Client: My target is a putative HNH endonuclease: MPKQLLPHLEEIQRRYTYDPETGALCWRINQRRAKAGSPAGSVYSNGYLMVYVAGQPTLAHRVAWVLVTGEEPPDVIDHADRNPLNNAWTNLRASSMRLNQGNRTPTRGRKLPMGVREQGNKYAARMTQRGASIHLGTFGTIPEAEAAYRKAKAEYFC

The starting design is a 94-residue minibinder: MISDDEFIELFSYLQENIAGEGGLYDKAKKKGYSNEEIVDAVLELFSEMMKENKPNKAHLDFLLDFFEDFLEKKGLPVDEAMDKLEKMVEEYLQ

Predicted complex (target, then binder):
Amino acid sequence: MPKQLLPHLEEIQRRYTYDPETGALCWRINQRRAKAGSPAGSVYSNGYLMVYVAGQPTLAHRVAWVLVTGEEPPDVIDHADRNPLNNAWTNLRASSMRLNQGNRTPTRGRKLPMGVREQGNKYAARMTQRGASIHLGTFGTIPEAEAAYRKAKAEYFC
Amino acid sequence: MISDDEFIELFSYLQENIAGEGGLYDKAKKKGYSNEEIVDAVLELFSEMMKENKPNKAHLDFLLDFFEDFLEKKGLPVDEAMDKLEKMVEEYLQ
């Protein structure tokens, strides 16, 4: 998905409407594959609603955030009721990535192997255990960082 | 079947290799291919992509959106091409 949504706000506003009370994201215009007023987007296997923005699949709740605030969404938006299809404005909350980073795919960035995250133009390997984060090193490639994570994990549980 | 994350990477790759600099469209224009020949190449690429990657319905919805935008921007015959792409998707999903 696009790094930033504000550059595409005119496209978003042209294509979609958002109802903050219901969370409904709908088509604004008729297109070959879209009827104005009907629900927009497709649900991915992880349960999240995705819409088309700037030629990319984009999280619907991030589009809703931009439509309401006129500003870039935070790195992470949580659904308060844990239902990823409930995009009502009162259900969307800014969240800290720190609490989720050990066991979750990095949200809204590049998908990386478990224990690996981007750090500048390199990749950091980290292992979280019992609330403590252990830095395993910074590497030039994803395979190197992943190998460090796998080695440390195996040694820790041996 | 391709995962959602693998699809996002595949989708970016397809966009670059169809509409990007030096991709399918640019090569076809340099060779003097007709609009009909370009559409046929797109249809063939789409068919091969489905066989190799096994996208799900949500993935295919975004691919159809991309191809419609691409065809419109390039002045290609949108209705005819999209009818064929949508038929391929229907047959694939059955």

How does it sit?

Consultant: All structures and binding changes here are computed predictions, not observations. Binder helices 1 and 4 cover target Y44, Y52 and P57, with binder F62 in the middle. Acidic side chains on helices 4 and 5 pair with target R32 and R33. Each trial mutates the best binder so far, the template.

Client: Could you tell me whether F11M/L45I improves affinity?

Consultant: Yes, predicted affinity improves, making this the template. On helix 1, M11 keeps the old ring's contact with target P57 but leaves Y52, and the pose shifts. Binder position 45, on helix 3, has no steady contact either way. Neither mutation can be credited alone.

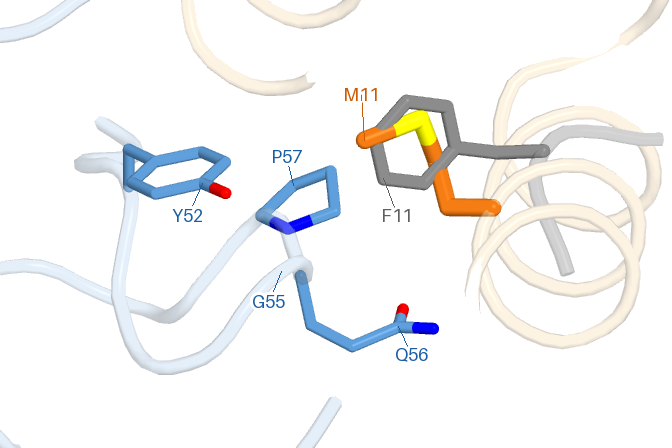
F11M near target Y52 and P57, with the old side chain gray, the new orange and target residues blue. These views use one predicted model apiece and draw its polar contacts as dashes; only those that persist from model to model count as bonds in the text.

Client: Would you call F62Y a stronger or weaker binder?

Consultant: Much weaker, as modelled. The ring keeps its packing and adds hydrogen bonds to the target's M50 and V51 backbone, but binder Q15 loses its hold on target A54 through Q56. Burying a hydroxyl may cost more than those bonds repay.

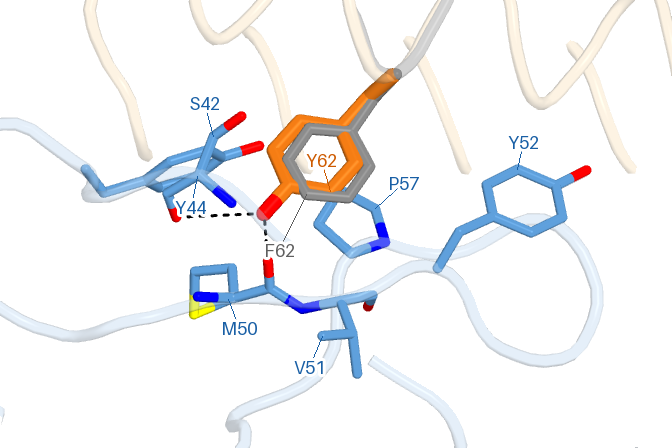
F62Y among target Y44, M50, V51 and Y52.

Client: Would D4S/F7S bind better or worse than the template?

Consultant: Worse, by prediction. Both helix 1 serines find hydrogen bonds along target Y44 to N46, but binder F7's packing against target P57 disappears. Small polar groups may be poor compensation, though the two effects aren't separated.

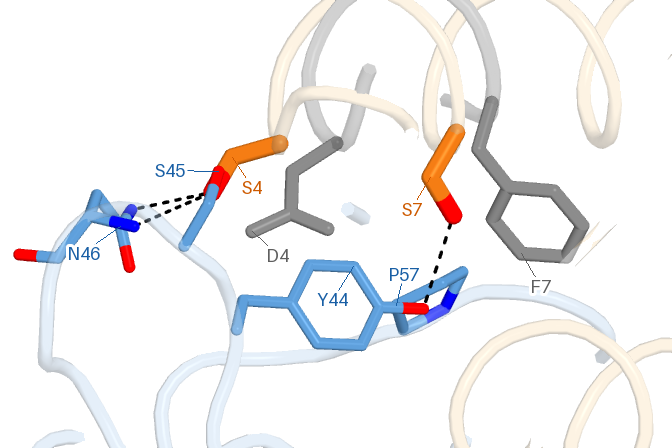
D4S/F7S near target Y44, S45 and P57, with the old binder overlaid on the new pose.

Client: Does E86D disrupt association?

Consultant: No, predicted association is essentially unaffected, and the template stays. The shorter acid on helix 5 still forms a salt bridge with target R32, suggesting some freedom in length.

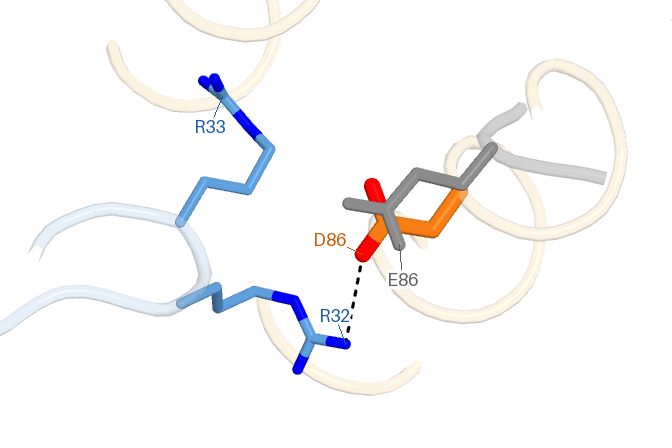
E86D beside target R32 and R33.

Client: Does D4S/E68Q give better affinity?

Consultant: No, poorer computed affinity. Binder S4 retains the contacts with target Y44 and S45, and Q68 on helix 4 still lies against target R32. The pose shifts and binder Q15 loses contacts, but it also lost them harmlessly with E86D, so the cause is unclear.

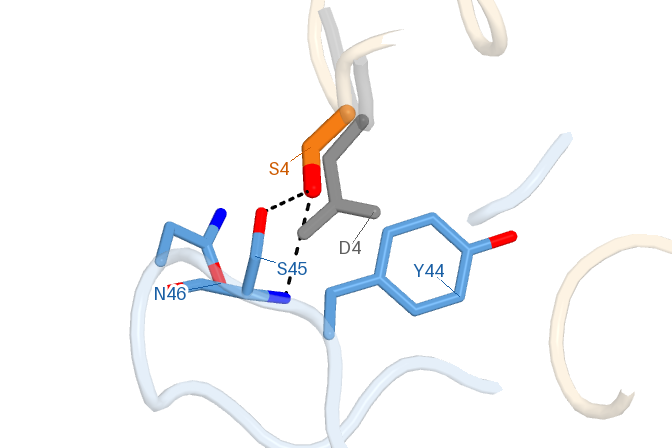
D4S near target Y44 and S45, with the old binder overlaid on the new pose.

Client: Were the binder to carry M11V, how would it fare?

Consultant: Likely better, and it becomes the template. Valine touches target P57 as methionine did, while binder F62 trades target Y44 for G55. I infer that a compact hydrophobic side chain lets its neighbours settle more comfortably.

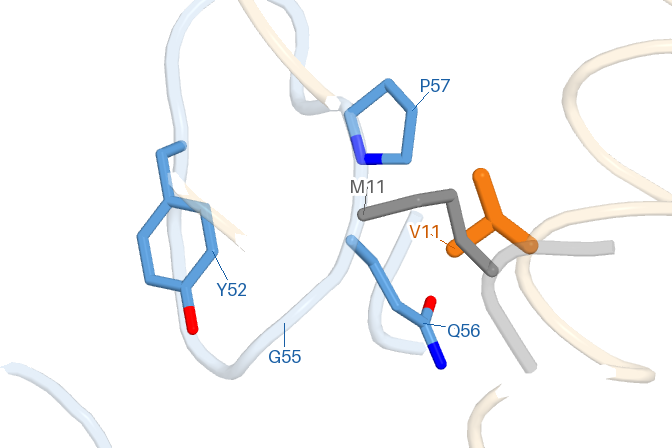
M11V beside target Q56 and P57.

Client: Please tell me whether F62E improves affinity.

Consultant: No, predicted affinity drops sharply. The phenylalanine rests against target Y52, G55, Q56 and P57, whereas the glutamate variant cannot be placed reliably. A charge probably suits this largely nonpolar patch badly.

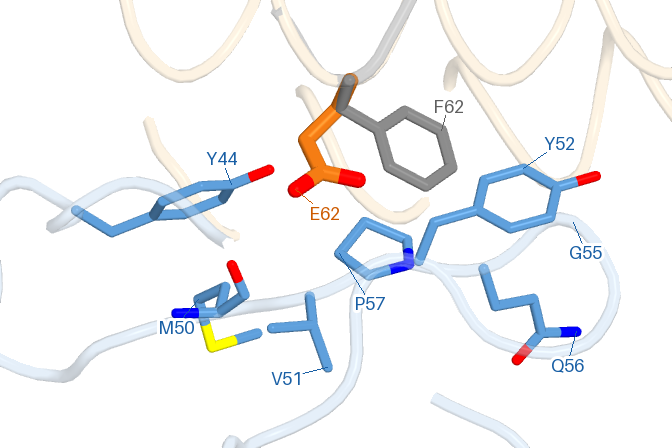
F62E overlaid on the earlier pose, near target Y52 and P57.

Client: If F62I were made, would binding be stronger or weaker?

Consultant: Weaker, in the prediction. The pose shifts, and isoleucine keeps target Y52 and P57 while exchanging G55 and Q56 for Y44, M50 and V51. Being hydrophobic seems insufficient; a flat ring may fit better than a branched chain.

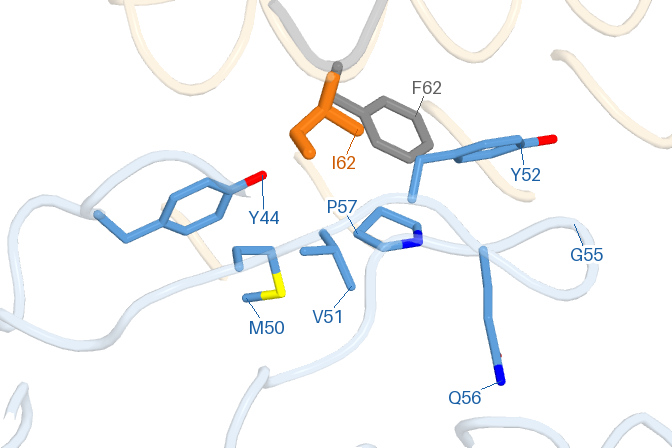
F62I among target Y44, V51, Y52 and P57.

Client: Would the D65Y variant bind better or worse?

Consultant: Better, as computed, so it is carried forward. This helix 4 position gives up a salt bridge with target R33, but tyrosine packs against and hydrogen-bonds to that arginine, keeps target Y52 and reaches W27. Covering those aromatic residues plausibly outweighs the lost charge.

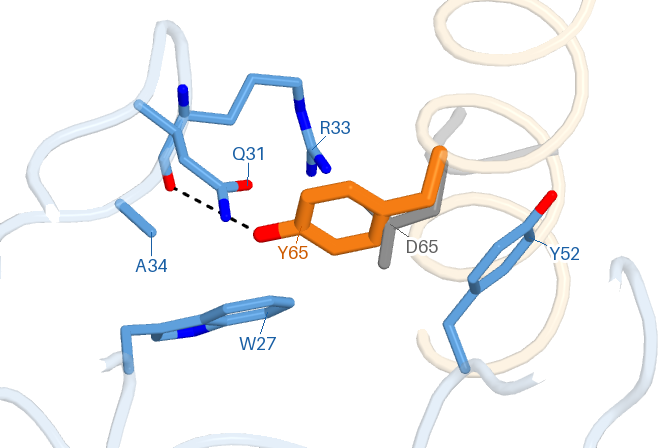
D65Y among target W27, R33 and Y52.

Client: Does M82D disrupt the binder's association?

Consultant: Yes, modelled association suffers. On helix 5, aspartate adds a salt bridge to target R32, where methionine simply packed. However, the pose shifts and binder D79 and D61 lose their bridges to target R32 and R33. Another acid may just compete with those already present.

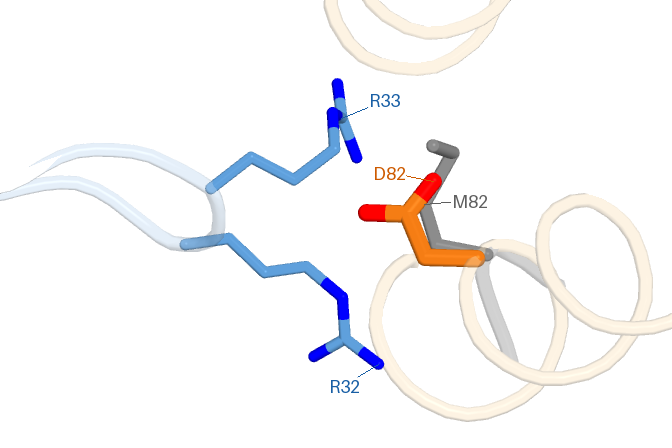
M82D near target R32 and R33, with the old binder overlaid on the new pose.

Client: Does Q15N give better affinity than the template has?

Consultant: Yes, better predicted affinity, and it is kept. The shorter amide on helix 1 retains a hydrogen bond to the target's G55 backbone and drops the one to A54. With nothing gained, the contacts don't explain the improvement.

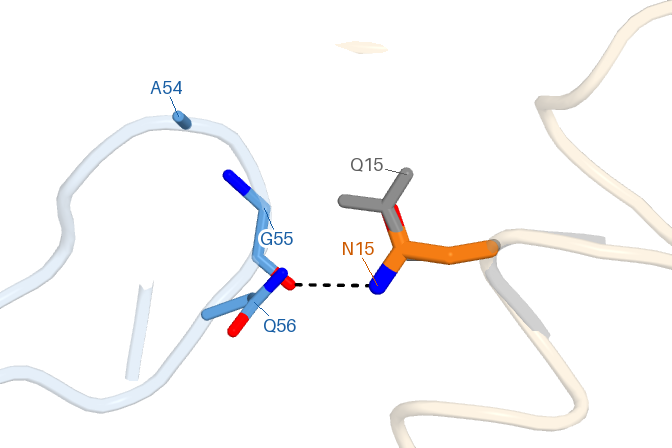
Q15N beside target A54 and G55.

Client: How would a binder carrying N15H/F62E/F66Y fare?

Consultant: Likely far worse. Binder H15 touches target G55 without the hydrogen bond, and binder Y66 keeps phenylalanine's partners, target Y52 and G55. In a shifted pose, binder E62 abandons the patch around target P57 for S42 and Y44. F62E is the main suspect, given its showing alone.

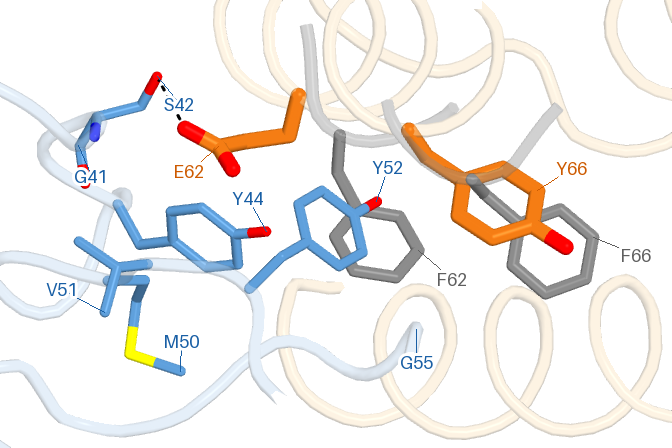
F62E/F66Y near target S42, Y44, Y52 and G55.

Client: Can you say whether D61E/L64E/D79Q improves affinity?

Consultant: No, expected affinity drops. On helix 4, the salt bridge to target R33 passes from position 61 to 64, while Q79 on helix 5 loses the bridge to target R32 and only grazes it. The pose also moves. Reduced charge pairing may contribute, but no mutation is isolated.

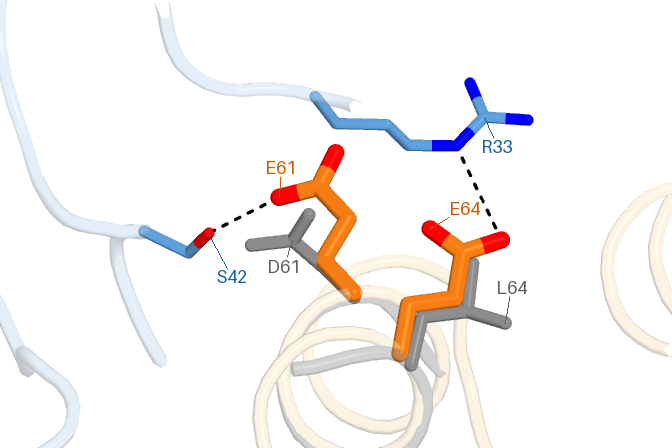
D61E/L64E near target R33 and S42, with the old binder overlaid on the new pose.

Client: On the present template, would F62I make a stronger or weaker binder?

Consultant: Weaker again, by prediction. Isoleucine holds target Y52 and P57 but misses G55 and Q56, consistent with the ring spanning more of this surface.

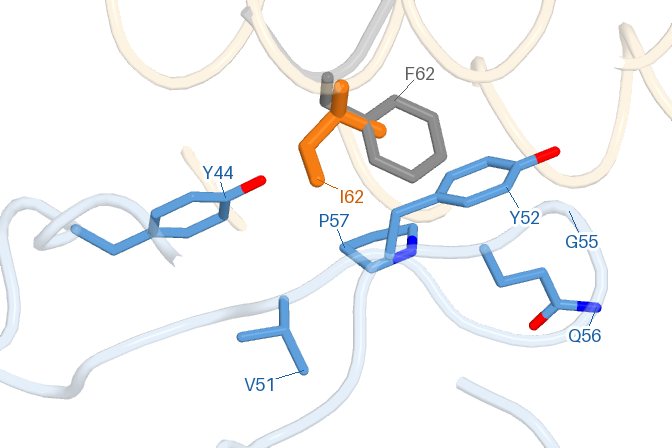
F62I near target Y52, G55, Q56 and P57.

Client: Would V11M bind better or worse?

Consultant: Worse, as modelled. Either residue touches target P57, but with methionine the pose shifts and binder F62 loses target G55 and Q56. This reversal supports a preference for something compact here.

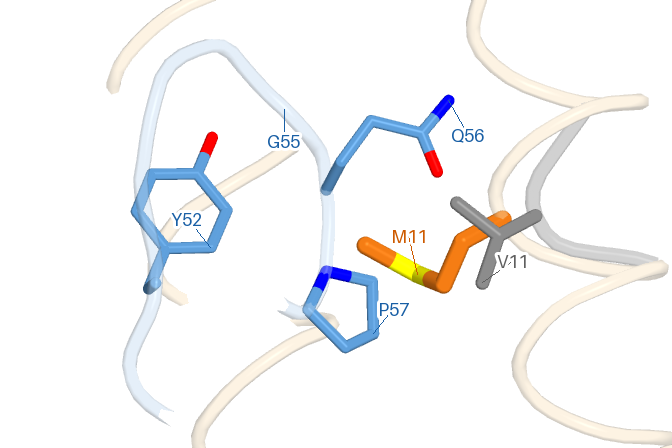
V11M near target G55, Q56 and P57.

Client: Does Y65I/K74R/D83Q disrupt association?

Consultant: No, predicted association is promoted, giving a new template with a shifted pose. Binder I65 keeps target W27 and Y52 but releases R33. Position 74 on helix 4 has no lasting contact before or after, and Q83 on helix 5 gives up a salt bridge to target R32. Nonpolar packing may be what matters at 65, though credit can't be divided.

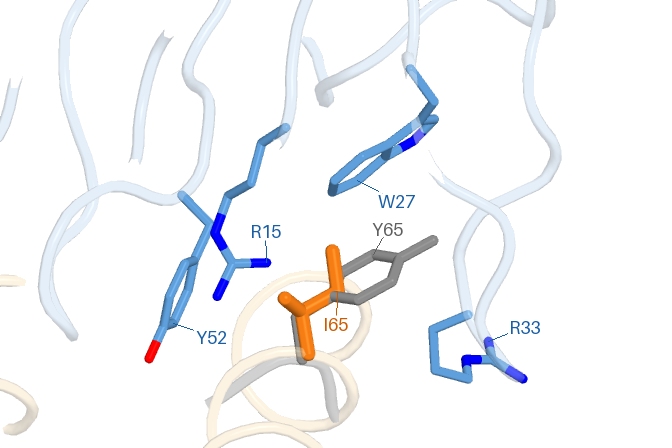
Y65I near target W27, R33 and Y52, with the old binder overlaid on the new pose.

Client: Does N17W give this binder better affinity?

Consultant: No, computed affinity is about equal, so the template stands. On helix 1, asparagine only brushes target R150, whereas tryptophan lies against K153 and bonds to its backbone. Binder N15 loses its bond to target G55, perhaps cancelling the gain.

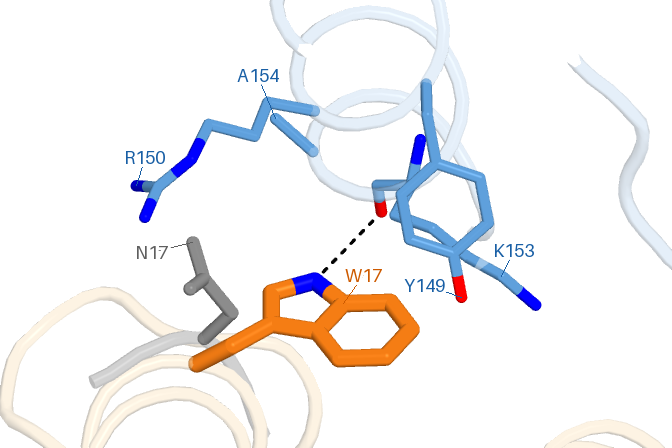
N17W near target R150 and K153.

Client: Were this template to carry F62I, how would it fare?

Consultant: Likely far worse. Isoleucine gains target V51 but again loses G55 and Q56, and binder N15's hydrogen bond to target G55 goes too. The ring may help seat both helices.

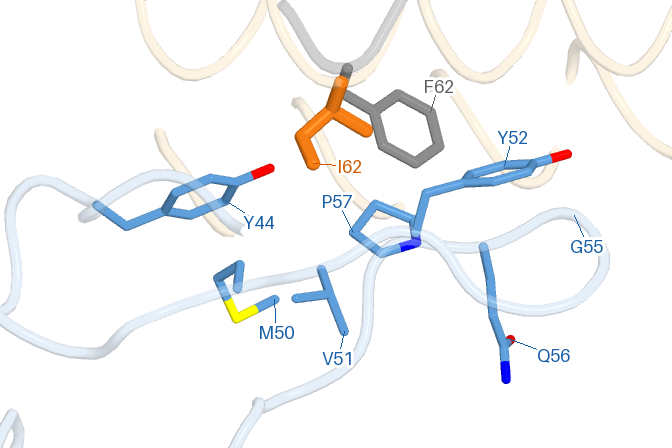
F62I among target V51, Y52, G55 and P57.

Client: Which design comes out best, and what does this target want?

Consultant: The best carries F11V/Q15N/L45I/D65I/K74R/D83Q. It is predicted to bind far better than the start, with a confidently modelled interface: MISDDEFIELVSYLNENIAGEGGLYDKAKKKGYSNEEIVDAVLEIFSEMMKENKPNKAHLDFLLIFFEDFLEKRGLPVDEAMQKLEKMVEEYLQ

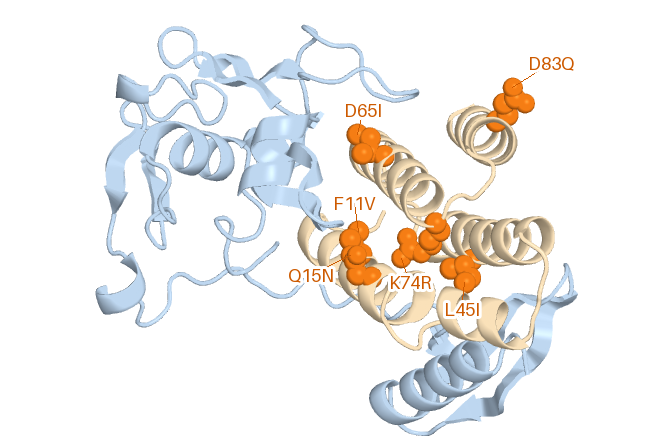
The final complex, with the target pale blue, the binder pale orange and side chains that differ from the start as orange spheres.

Above all, the predictions favor phenylalanine at binder position 62, against target Y52 and P57. Around it they favor compact valine at 11, asparagine at 15 by the target's G55 backbone, and an uncharged packing residue at 65 against target W27 and Y52. Binder D79 and E86 pair with the target's R32/R33 loop, where the acid at 83 appears dispensable, at least in combination. Binder L24, A28, Y33 and A41 also cover target F157 in the final model, though no trial tests them.

The predictions argue against a charge, a hydroxyl or a branched replacement at 62, a return to methionine at 11, and an extra acid at 82. Both pairs containing D4S also lose ground. On this target, an added hydrogen bond or salt bridge seems worth little if it displaces contacts already in place.